# Reading an antibody interface with a DUF192 domain-containing protein

The target, a DUF192 domain-containing protein or one domain of it: MKAGVIYRHEQPIVPMAWRADQPWSRLRGLLGRPPLTERGSQALWLVPCGGVHTFGMAYALDIVFLDRKGQIIDWFERLEPWHMRHCTGAYQTVEFAAGSLNWLNPEQGETWQWRST

The starting antibody Fv: VH: QVQLVESGGGVVRPGRSLRLSCAASGFTFSSSEMNWVRQAPGKGLEWVAYISAYGDSIYYRDSVKGRFTISRDDSKNTLYLQMNSLRTEDTAVYYCARFRYDIDFFTFELIVDSVWGLGTTVTVSS VL: DIVMTQSPLSLSVTPGEPASISCRSSQSLDGDYGITFLDWYLQKPGHSPQLLIYLVSNRFSGVPDRFSGSGSGTEYTLKISRVEAEDVGVYYCMQASDDSLTFGQGTKLEIK

Predicted structure:
Amino acid sequence: MKAGVIYRHEQPIVPMAWRADQPWSRLRGLLGRPPLTERGSQALWLVPCGGVHTFGMAYALDIVFLDRKGQIIDWFERLEPWHMRHCTGAYQTVEFAAGSLNWLNPEQGETWQWRST
Amino acid sequence: QVQLVESGGGVVRPGRSLRLSCAASGFTFSSSEMNWVRQAPGKGLEWVAYISAYGDSIYYRDSVKGRFTISRDDSKNTLYLQMNSLRTEDTAVYYCARFRYDIDFFTFELIVDSVWGLGTTVTVSS
Amino acid sequence: DIVMTQSPLSLSVTPGEPASISCRSSQSLDGDYGITFLDWYLQKPGHSPQLLIYLVSNRFSGVPDRFSGSGSGTEYTLKISRVEAEDVGVYYCMQASDDSLTFGQGTKLEIK
């Protein structure tokens, strides 16, 4: 996975965001990635990804779904273990520790960008 | 049946160009991520390039960056490798390959698969 | 930039006897991710590579149970409990990472 930062407009909002854009990195992120432990400061950016699982996980996630342009389509706070969410039209998915979106306050139609460090 | 068939190999002098093609059948090419892997004569396997299903993520091995371009045409179910400024060390059999690591949304089963073509030979010599 | 080093580079085995091939990575493949993308391939003479073992120890469909994989960290092993004539070819380990795939240099297995 590549290290980077998530931007809202030109403002950095997530200082440590891992990008998973190859089959092995995406599968690693979905199944075996260590928990994101710092609320609002760590993220996993999955591309292409329009759905997530918490099957077999011991912790909950906050989820943001983006289209191909990085526009927020939808989000879901506190996806508990043993659940899944899919977002029609999503191309990218960003995962956070549960509770992170209370801090980040995503808005529909807003554009987020991942930039490499 | 799943099949990958490479073509476009040949003998060329250093500094010249070749374009390789890989025709895909038996699977949904437009949703598949694709790779090129090469094998120099008497040598091992060497990954060359990767392209995502939509073409928006592309990676190259360092030794071919700036010289090789991977691309795809989903309307023709075809993967391409444009090889410019060829060097003698690019001499190899070139394979296209589909490497799959996924999880089924309905059954939660891990899906791992590997499909390779028969290869096309590129010889770069003076 | 992960280098995969195989040993031995060549094996000559009497049919029915065991064989063991090792693969060492230049850095740990385990990381903190909990999944190790370390696969084994066989390339039979005149053929393209075929998958044998995926994710360290899982046999691919149709692979006989005489093939087994193990390892962790920087050290990985493919074992063949009883070598058969059809096992002849070159064996490669492969690792996957965010930037690239890397193969070992190969181990040629021959029958005595």
């Amino acid at each position: 996975m590549k290290a980077g930062v998530i931007y809202r407009h030109e403002q950095p909002i997530v200082p440590m965001a891992w990008r998973a854009d190859q089959p092995w990195s995406r599968l690693r992120g979905l199944l075996g990635r260590p928990p994101l432990t710092e609320r609002g400061s760590q993220a996993l950016w999955l591309v292409p990804c329009g759905g997530v699982h918490t099957f077999g996980m011991a912790y909950a996630l906050d989820i943001v779904f983006l289209d191909r342009k990085g526009q927020i389509i939808d989000w879901f706070e506190r996806l508990e273990p043993w659940h899944m969410r899919h977002c029609t039209g999503a191309y990218q998915t960003v995962e956070f520790a549960a509770g992170s979106l209370n801090w980040l306050n995503p808005e529909q139609g807003e554009t987020w960008q991942w930039r490499s460090t | 049946q799943v099949q990958l068939v490479e073509s476009g190999g040949g003998v060329v002098r250093p500094g010249r160009s070749l374009r390789l093609s890989c025709a895909a059948s038996g699977f949904t090419f437009s949703s598949s991520e694709m790779n090129w892997v090469r094998q120099a004569p008497g040598k091992g396997l060497e990954w060359v390039a990767y392209i995502s299903a939509y073409g928006d993520s592309i990676y190259y091995r360092d030794s071919v960056k700036g010289r090789f371009t991977i691309s795809r045409d989903d309307s023709k179910n075809t993967l391409y490798l444009q090889m410019n400024s060829l060097r003698t060390e690019d001499t190899a059999v070139y394979y296209c390959a589909r490497f799959r690591y996924d999880i089924d949304f309905f059954t939660f089963e891990l899906i791992v698969d590997s499909v390779w073509g028969l290869g096309t030979t590129v010889t770069v010599s003076s | 930039d992960i280098v995969m080093t195989q040993s031995p580079l060549s094996l000559s085995v009497t049919p029915g006897e065991p064989a063991s091939i090792s693969c060492r990575s230049s850095q740990s493949l385990d990381g903190d991710y909990g999944i190790t993308f370390l696969d084994w391939y066989l390339q039979k003479p005149g053929h393209s590579p075929q998958l044998l073992i995926y994710l360290v120890s899982n046999r691919f469909s149709g692979v006989p149970d005489r093939f087994s994989g193990s390892g962790s960290g920087t050290e990985y092993t493919l074992k063949i409990s009883r070598v058969e004539a059809e096992d002849v070819g070159v064996y490669y380990c492969m690792q996957a990472s965010d930037d690239s795939l890397t193969f070992g240099q190969g181990t040629k297995l021959e029958i005595k």

The site centres on a helical stretch where Pro23, Trp24, Leu27 and Leu31 offer hydrophobic surface beside Arg26 and Arg28. Asp21, Met84 and Tyr91 lie in surrounding loops and strands. Antibody residues are marked VH or VL, unmarked residues are the target's, and numbering is sequential along each chain. All structures and binding effects here are computed predictions, not measurements.

## Design 1

Problem: VL isoleucine 35, in CDR-L1, touches Leu31. Which way does binding move if it becomes leucine?

Solution: Neither way, by prediction, so the start remains the baseline. Leucine also reaches Leu27, without evident benefit.

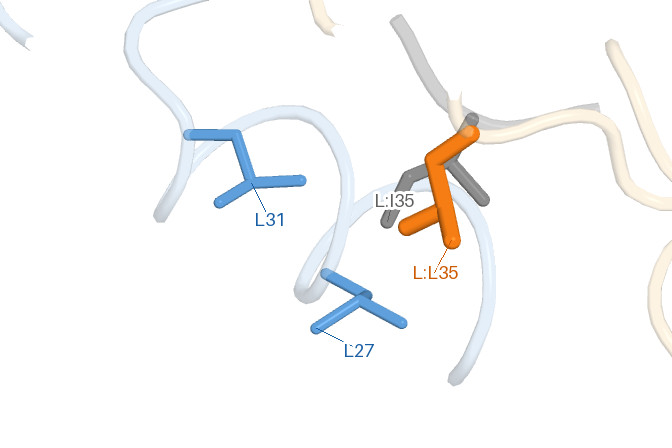
VL isoleucine 35 (gray, old binder overlaid on the new pose) to leucine (orange), with target Leu27 and Leu31 (blue). These views use one predicted model apiece and draw its polar contacts as dashes; a bond that most other predictions lack is treated as absent in the text.

## Design 2

Problem: VL Tyr33 rests against Arg28 and Arg33. Is tyrosine 33 to phenylalanine a downgrade?

Solution: No, a predicted lateral move, and the baseline stays. Phenylalanine keeps both contacts and adds Pro34, suggesting the hydroxyl is dispensable.

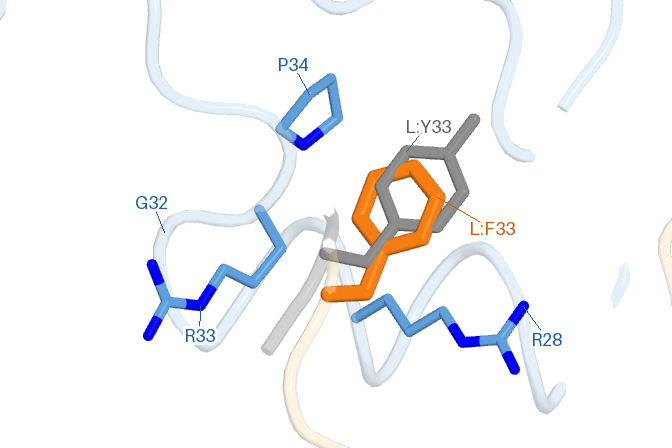
VL tyrosine 33 to phenylalanine, with Arg28, Arg33 and Pro34.

## Design 3

Problem: VL Phe37 meets Trp24, Leu27 and Arg28. What follows from phenylalanine 37 to methionine?

Solution: Predicted binding is unaltered, as is the baseline. Methionine loses Arg28 but covers the two hydrophobic residues, which apparently suffices.

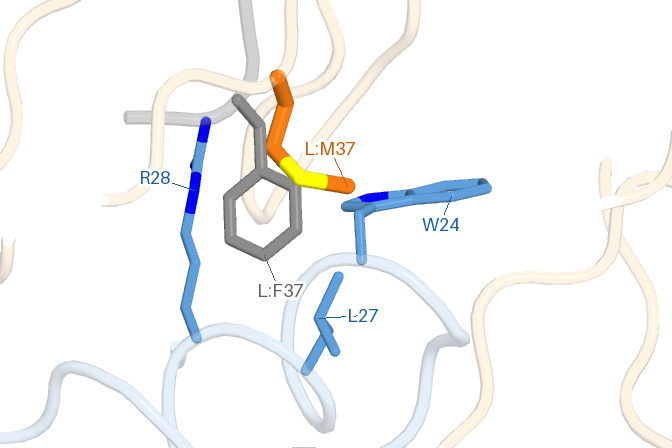
VL phenylalanine 37 to methionine, with Trp24, Leu27 and Arg28.

## Design 4

Problem: VH Phe99, in CDR-H3, only grazes Pro23. Which way does phenylalanine 99 to methionine shift binding?

Solution: No shift is predicted, and the baseline holds. Methionine is just as peripheral.

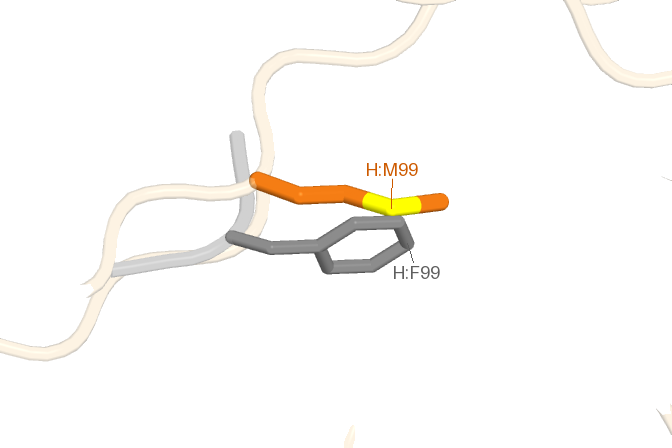
VH phenylalanine 99 to methionine, with no target residue close enough to draw.

## Design 5

Problem: VH Tyr54, in CDR-H2, contacts Arg68 and Tyr91. Is tyrosine 54 to valine a step down?

Solution: No, a sideways step in the model, so tyrosine stays. Valine keeps only Tyr91, and VH Asp56 loses its hydrogen bond there. Neither that bond nor the ring seems essential.

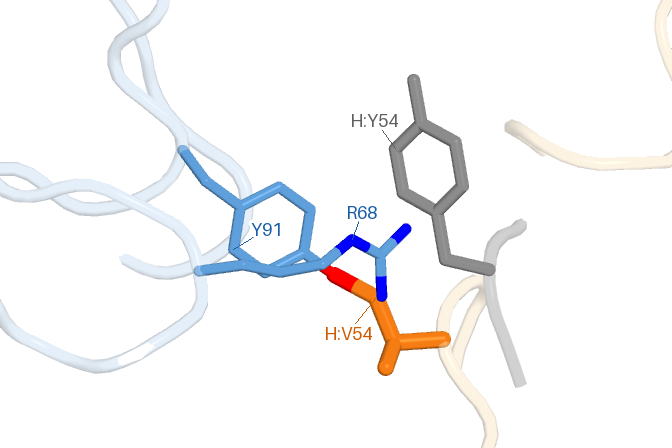
VH tyrosine 54 to valine, with Arg68 and Tyr91.

## Design 6

Problem: Combine VH tyrosine 54 to methionine, VL isoleucine 35 to leucine and VL aspartate 98 to glutamate. Tyrosine touches Arg68 and Tyr91, isoleucine touches Leu31, and aspartate hydrogen-bonds to the Met1 backbone. What is the consequence?

Solution: Enhanced predicted binding, making this the baseline. Methionine trades Arg68 for Val47, leucine adds Leu27 and Arg28, and glutamate keeps the Met1 bond. Nearby, VH Asp56 leaves Tyr91 for a salt bridge with Arg19, and VH Ala53 meets Pro48. No single substitution can take the credit, and leucine alone is neutral.

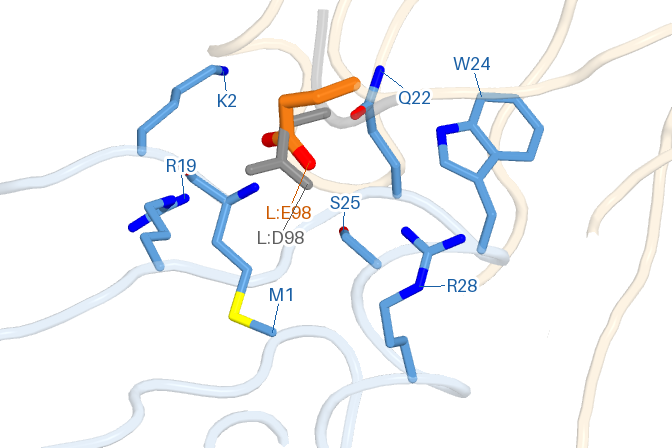
VL aspartate 98 to glutamate, with Met1, Gln22 and Trp24.

## Design 7

Problem: Take VH glutamate 33 to serine, VH tyrosine 101 to alanine and VL leucine 35 to tyrosine. Glutamate pairs with Arg26, tyrosine covers Pro23, Trp24 and Leu27, and leucine meets Leu27, Arg28 and Leu31. Where does binding go?

Solution: Steeply downward in the prediction, so the baseline stands. The complex cannot be modelled reliably. A lost salt bridge, lost packing or crowding could each contribute.

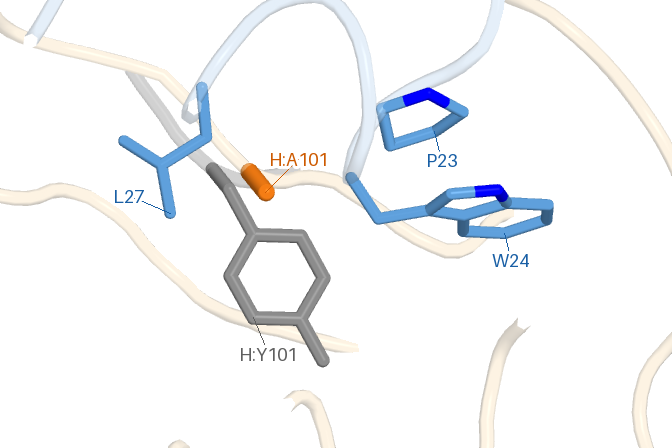
VH tyrosine 101 to alanine, with Pro23, Trp24 and Leu27.

## Design 8

Problem: VL Glu98, in CDR-L3, hydrogen-bonds to the Met1 backbone. Is glutamate 98 to histidine a downgrade?

Solution: Yes, a predicted downgrade, and glutamate stays. Histidine finds no lasting contact, and the backbone bond from VL Ser97 to Trp24 disappears. The carboxylate may help anchor this loop.

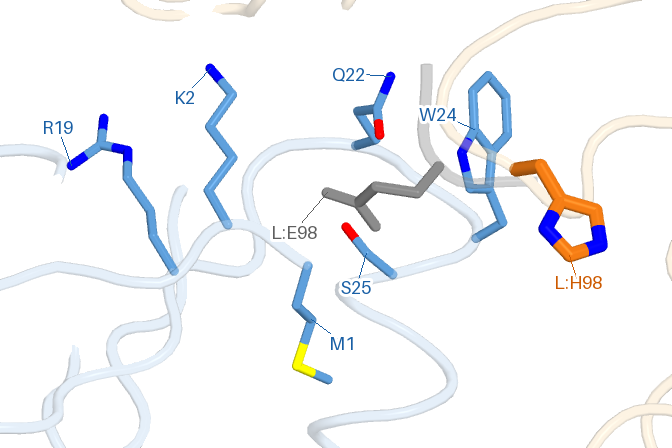
VL glutamate 98 to histidine, with Met1 and Trp24.

## Design 9

Problem: At that same Met1 contact, what does VL glutamate 98 to tryptophan do?

Solution: It reduces predicted binding and is dropped. Tryptophan makes backbone hydrogen bonds with Gln22 and Trp24 but loses Met1. As with histidine, a ring seems a poor replacement for the acid.

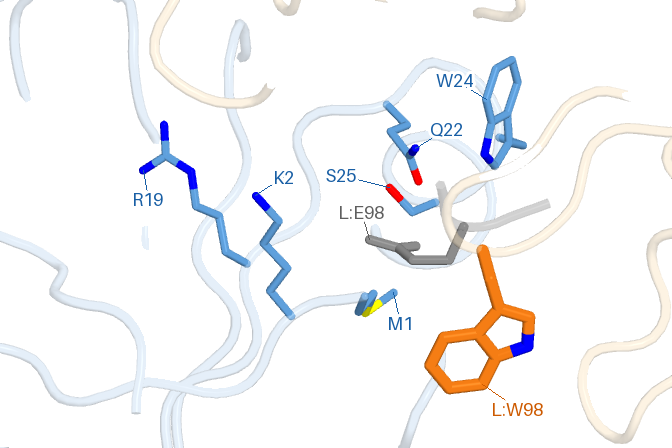
VL glutamate 98 to tryptophan, with Met1, Gln22 and Trp24.

## Design 10

Problem: Consider VH methionine 54 to tyrosine, VH phenylalanine 106 to proline and VL tyrosine 33 to aspartate. Methionine touches Val47 and Tyr91, phenylalanine Met84, and tyrosine Arg33 and Pro34. Which direction does binding take?

Solution: No change is predicted, and the baseline remains. VH Tyr54 hydrogen-bonds to Gln92 and the Arg68 backbone, VL Asp33 forms a salt bridge with Arg28, and proline loses Met84. Gains and losses may cancel.

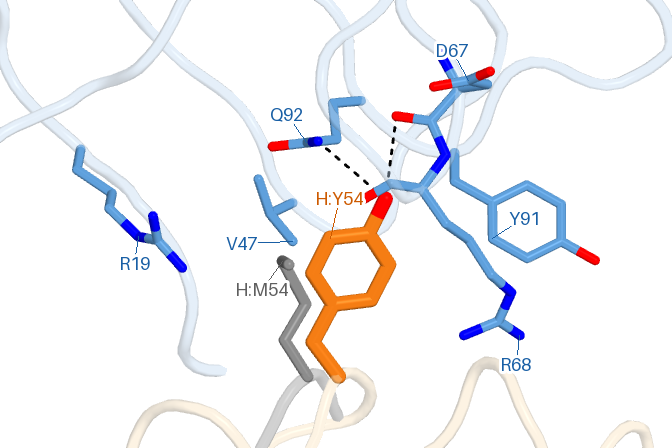
VH methionine 54 to tyrosine, with Val47, Arg68, Tyr91 and Gln92.

## Design 11

Problem: VH Ala53 sits against Pro48. Should alanine 53 to leucine count as a downgrade?

Solution: Yes, a large one by prediction, so alanine stays. No dependable pose emerges. Plausibly, the branched side chain lacks room.

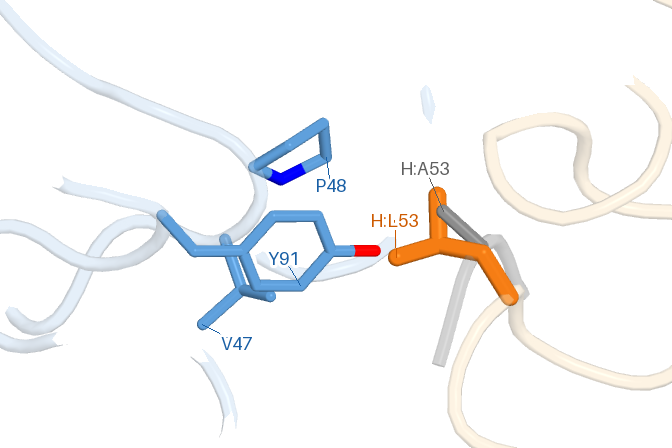
VH alanine 53 to leucine, with Val47, Pro48 and Tyr91.

## Design 12

Problem: Again beside Pro48, what is the effect of VH alanine 53 to methionine?

Solution: Reduced predicted binding, leaving the baseline in place. Methionine touches Pro48 and Tyr91, but VH Met54 loses Val47 and framework VH Asp74 loses its salt bridge with Arg68. Bulk probably displaces neighbours, with flexible methionine tolerated better than leucine.

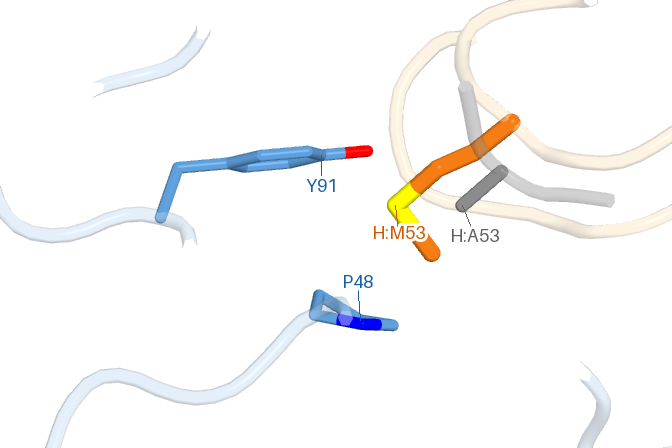
VH alanine 53 to methionine, with Pro48 and Tyr91.

## Design 13

Problem: VH Phe105, in CDR-H3, spans Gly51, Val52, Met84, Arg85 and His86. Which way does phenylalanine 105 to leucine move binding?

Solution: Upward in the prediction, and this becomes the baseline. Leucine keeps only Gly51, Val52 and Met84. The contacts do not explain the gain, though a smaller side chain may fit more comfortably.

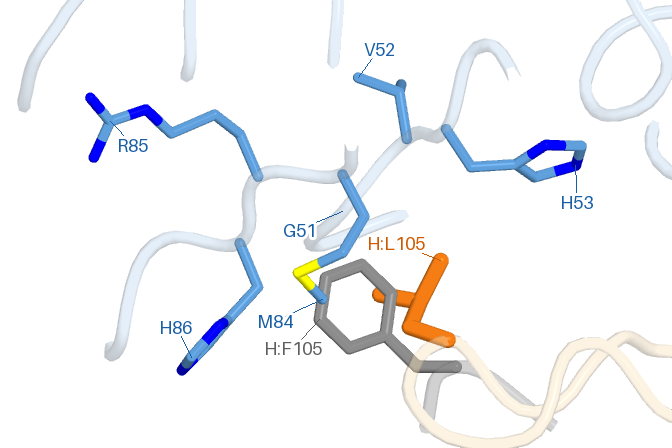
VH phenylalanine 105 to leucine, with Gly51, Val52 and Met84.

## Design 14

Problem: In VH, change serine 31 to valine, aspartate 56 to proline and phenylalanine 99 to tyrosine. Serine brushes Pro48 and Tyr91, aspartate pairs with Arg19 near the like-charged Asp21, and phenylalanine skims Pro23. Is this a downgrade?

Solution: Yes, a severe predicted one, and none is kept. The antibody's placement is uncertain. Proline removes a charge and may distort CDR-H2, but its effect is not isolated.

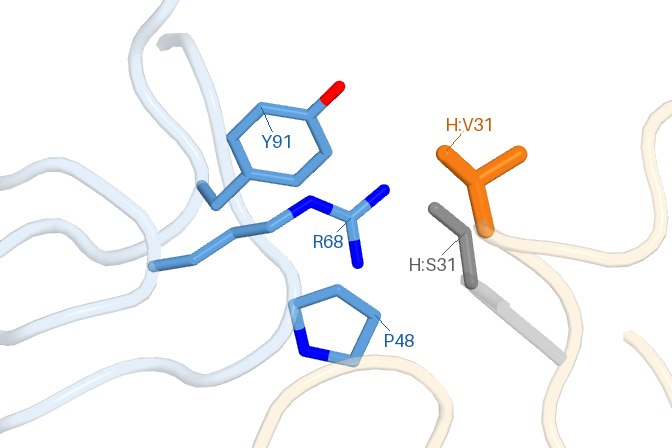
VH serine 31 to valine, with Pro48, Arg68 and Tyr91.

## Design 15

Problem: VL Tyr33 lies against Arg33 and Pro34, with a backbone hydrogen bond to Arg33. What does tyrosine 33 to aspartate do alone?

Solution: It enhances predicted binding and joins the baseline. Aspartate keeps the backbone bond and forms a salt bridge with Arg28, which also gains a backbone bond with VL Leu35. Charge pairing likely helps, something phenylalanine cannot offer. The accompanying substitutions in Design 10 may mask this benefit.

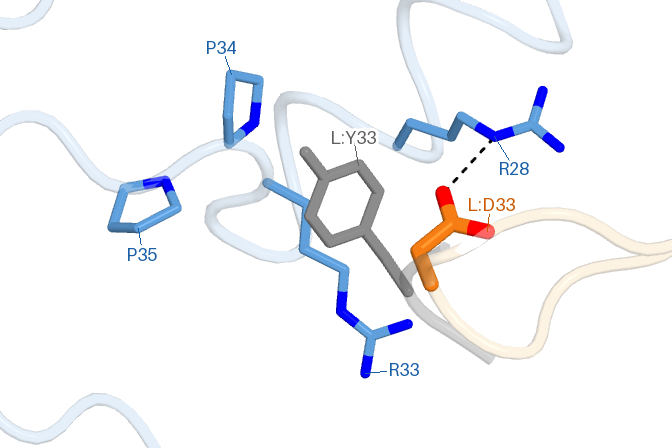
VL tyrosine 33 to aspartate, with Arg28, Arg33 and Pro34.

## Design 16

Problem: VH Glu33, in CDR-H1, touches Pro23 and pairs with Arg26. Where does glutamate 33 to aspartate take binding?

Solution: Predicted binding stays level, so glutamate remains. The shorter acid keeps both interactions, suggesting that length matters little here.

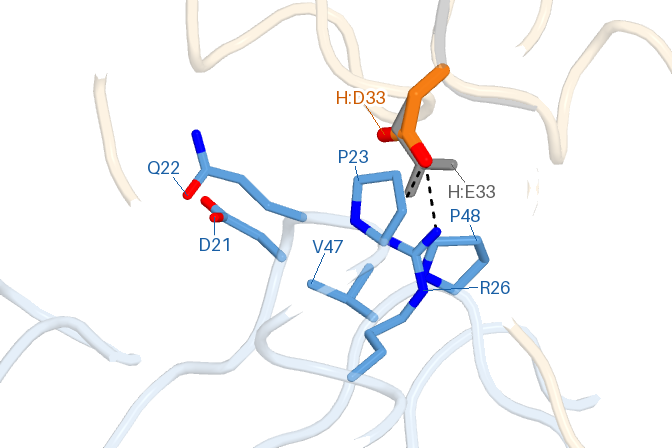
VH glutamate 33 to aspartate, with Pro23 and Arg26.

## Design 17

Problem: VH Ser52, in CDR-H2, scarcely reaches Asp21. Is serine 52 to asparagine a downgrade?

Solution: No, a predicted upgrade, and it is kept. Asparagine rests against Asp21 and hydrogen-bonds to it, while VH Ser57 gives up its own bond there. The longer amide may be the better-placed donor.

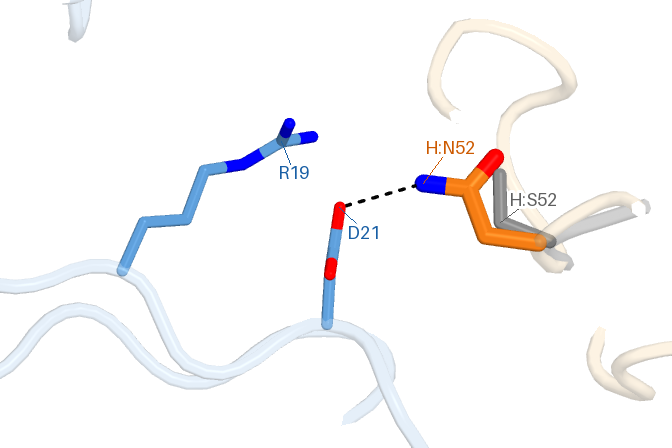
VH serine 52 to asparagine, with Arg19 and Asp21.

## What the target wants

Design 17 is the best overall, predicted to bind far better than the start: VH: QVQLVESGGGVVRPGRSLRLSCAASGFTFSSSEMNWVRQAPGKGLEWVAYINAMGDSIYYRDSVKGRFTISRDDSKNTLYLQMNSLRTEDTAVYYCARFRYDIDLFTFELIVDSVWGLGTTVTVSS VL: DIVMTQSPLSLSVTPGEPASISCRSSQSLDGDDGLTFLDWYLQKPGHSPQLLIYLVSNRFSGVPDRFSGSGSGTEYTLKISRVEAEDVGVYYCMQASEDSLTFGQGTKLEIK

It carries forward VH Asn52, VH Met54, VH Leu105, VL Asp33, VL Leu35 and VL Glu98.

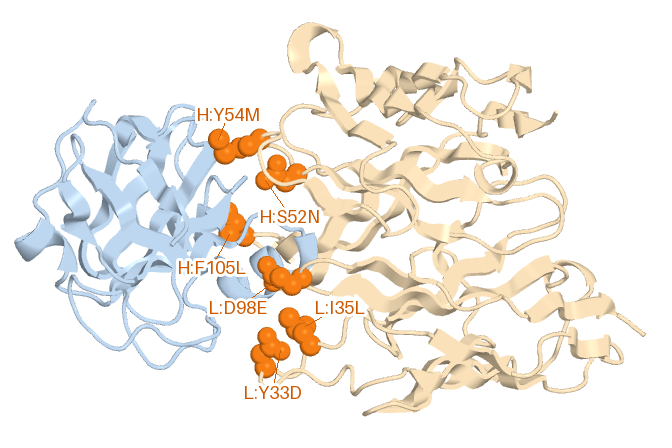
The final complex, with the target pale blue, the binder pale orange and side chains that differ from the start as orange spheres.

The predictions favor hydrophobic cover over the helical stretch, supplied by VH Tyr101, VH Ile103, VL Leu35 and VL Phe37. Around it they favor acids: VH 33 facing Arg26, VH 56 facing Arg19, VL 33 facing Arg28 and VL 98 at the Met1 backbone. They also prefer leucine to phenylalanine at VH 105, beside Met84, and an amide at VH 52 for Asp21, while VH 54 accepts several largely hydrophobic shapes.

They disfavor bulk at VH 53, rings at VL 98, and combined substitutions that strip away a salt bridge while also removing the VH Tyr101 ring or putting proline into CDR-H2.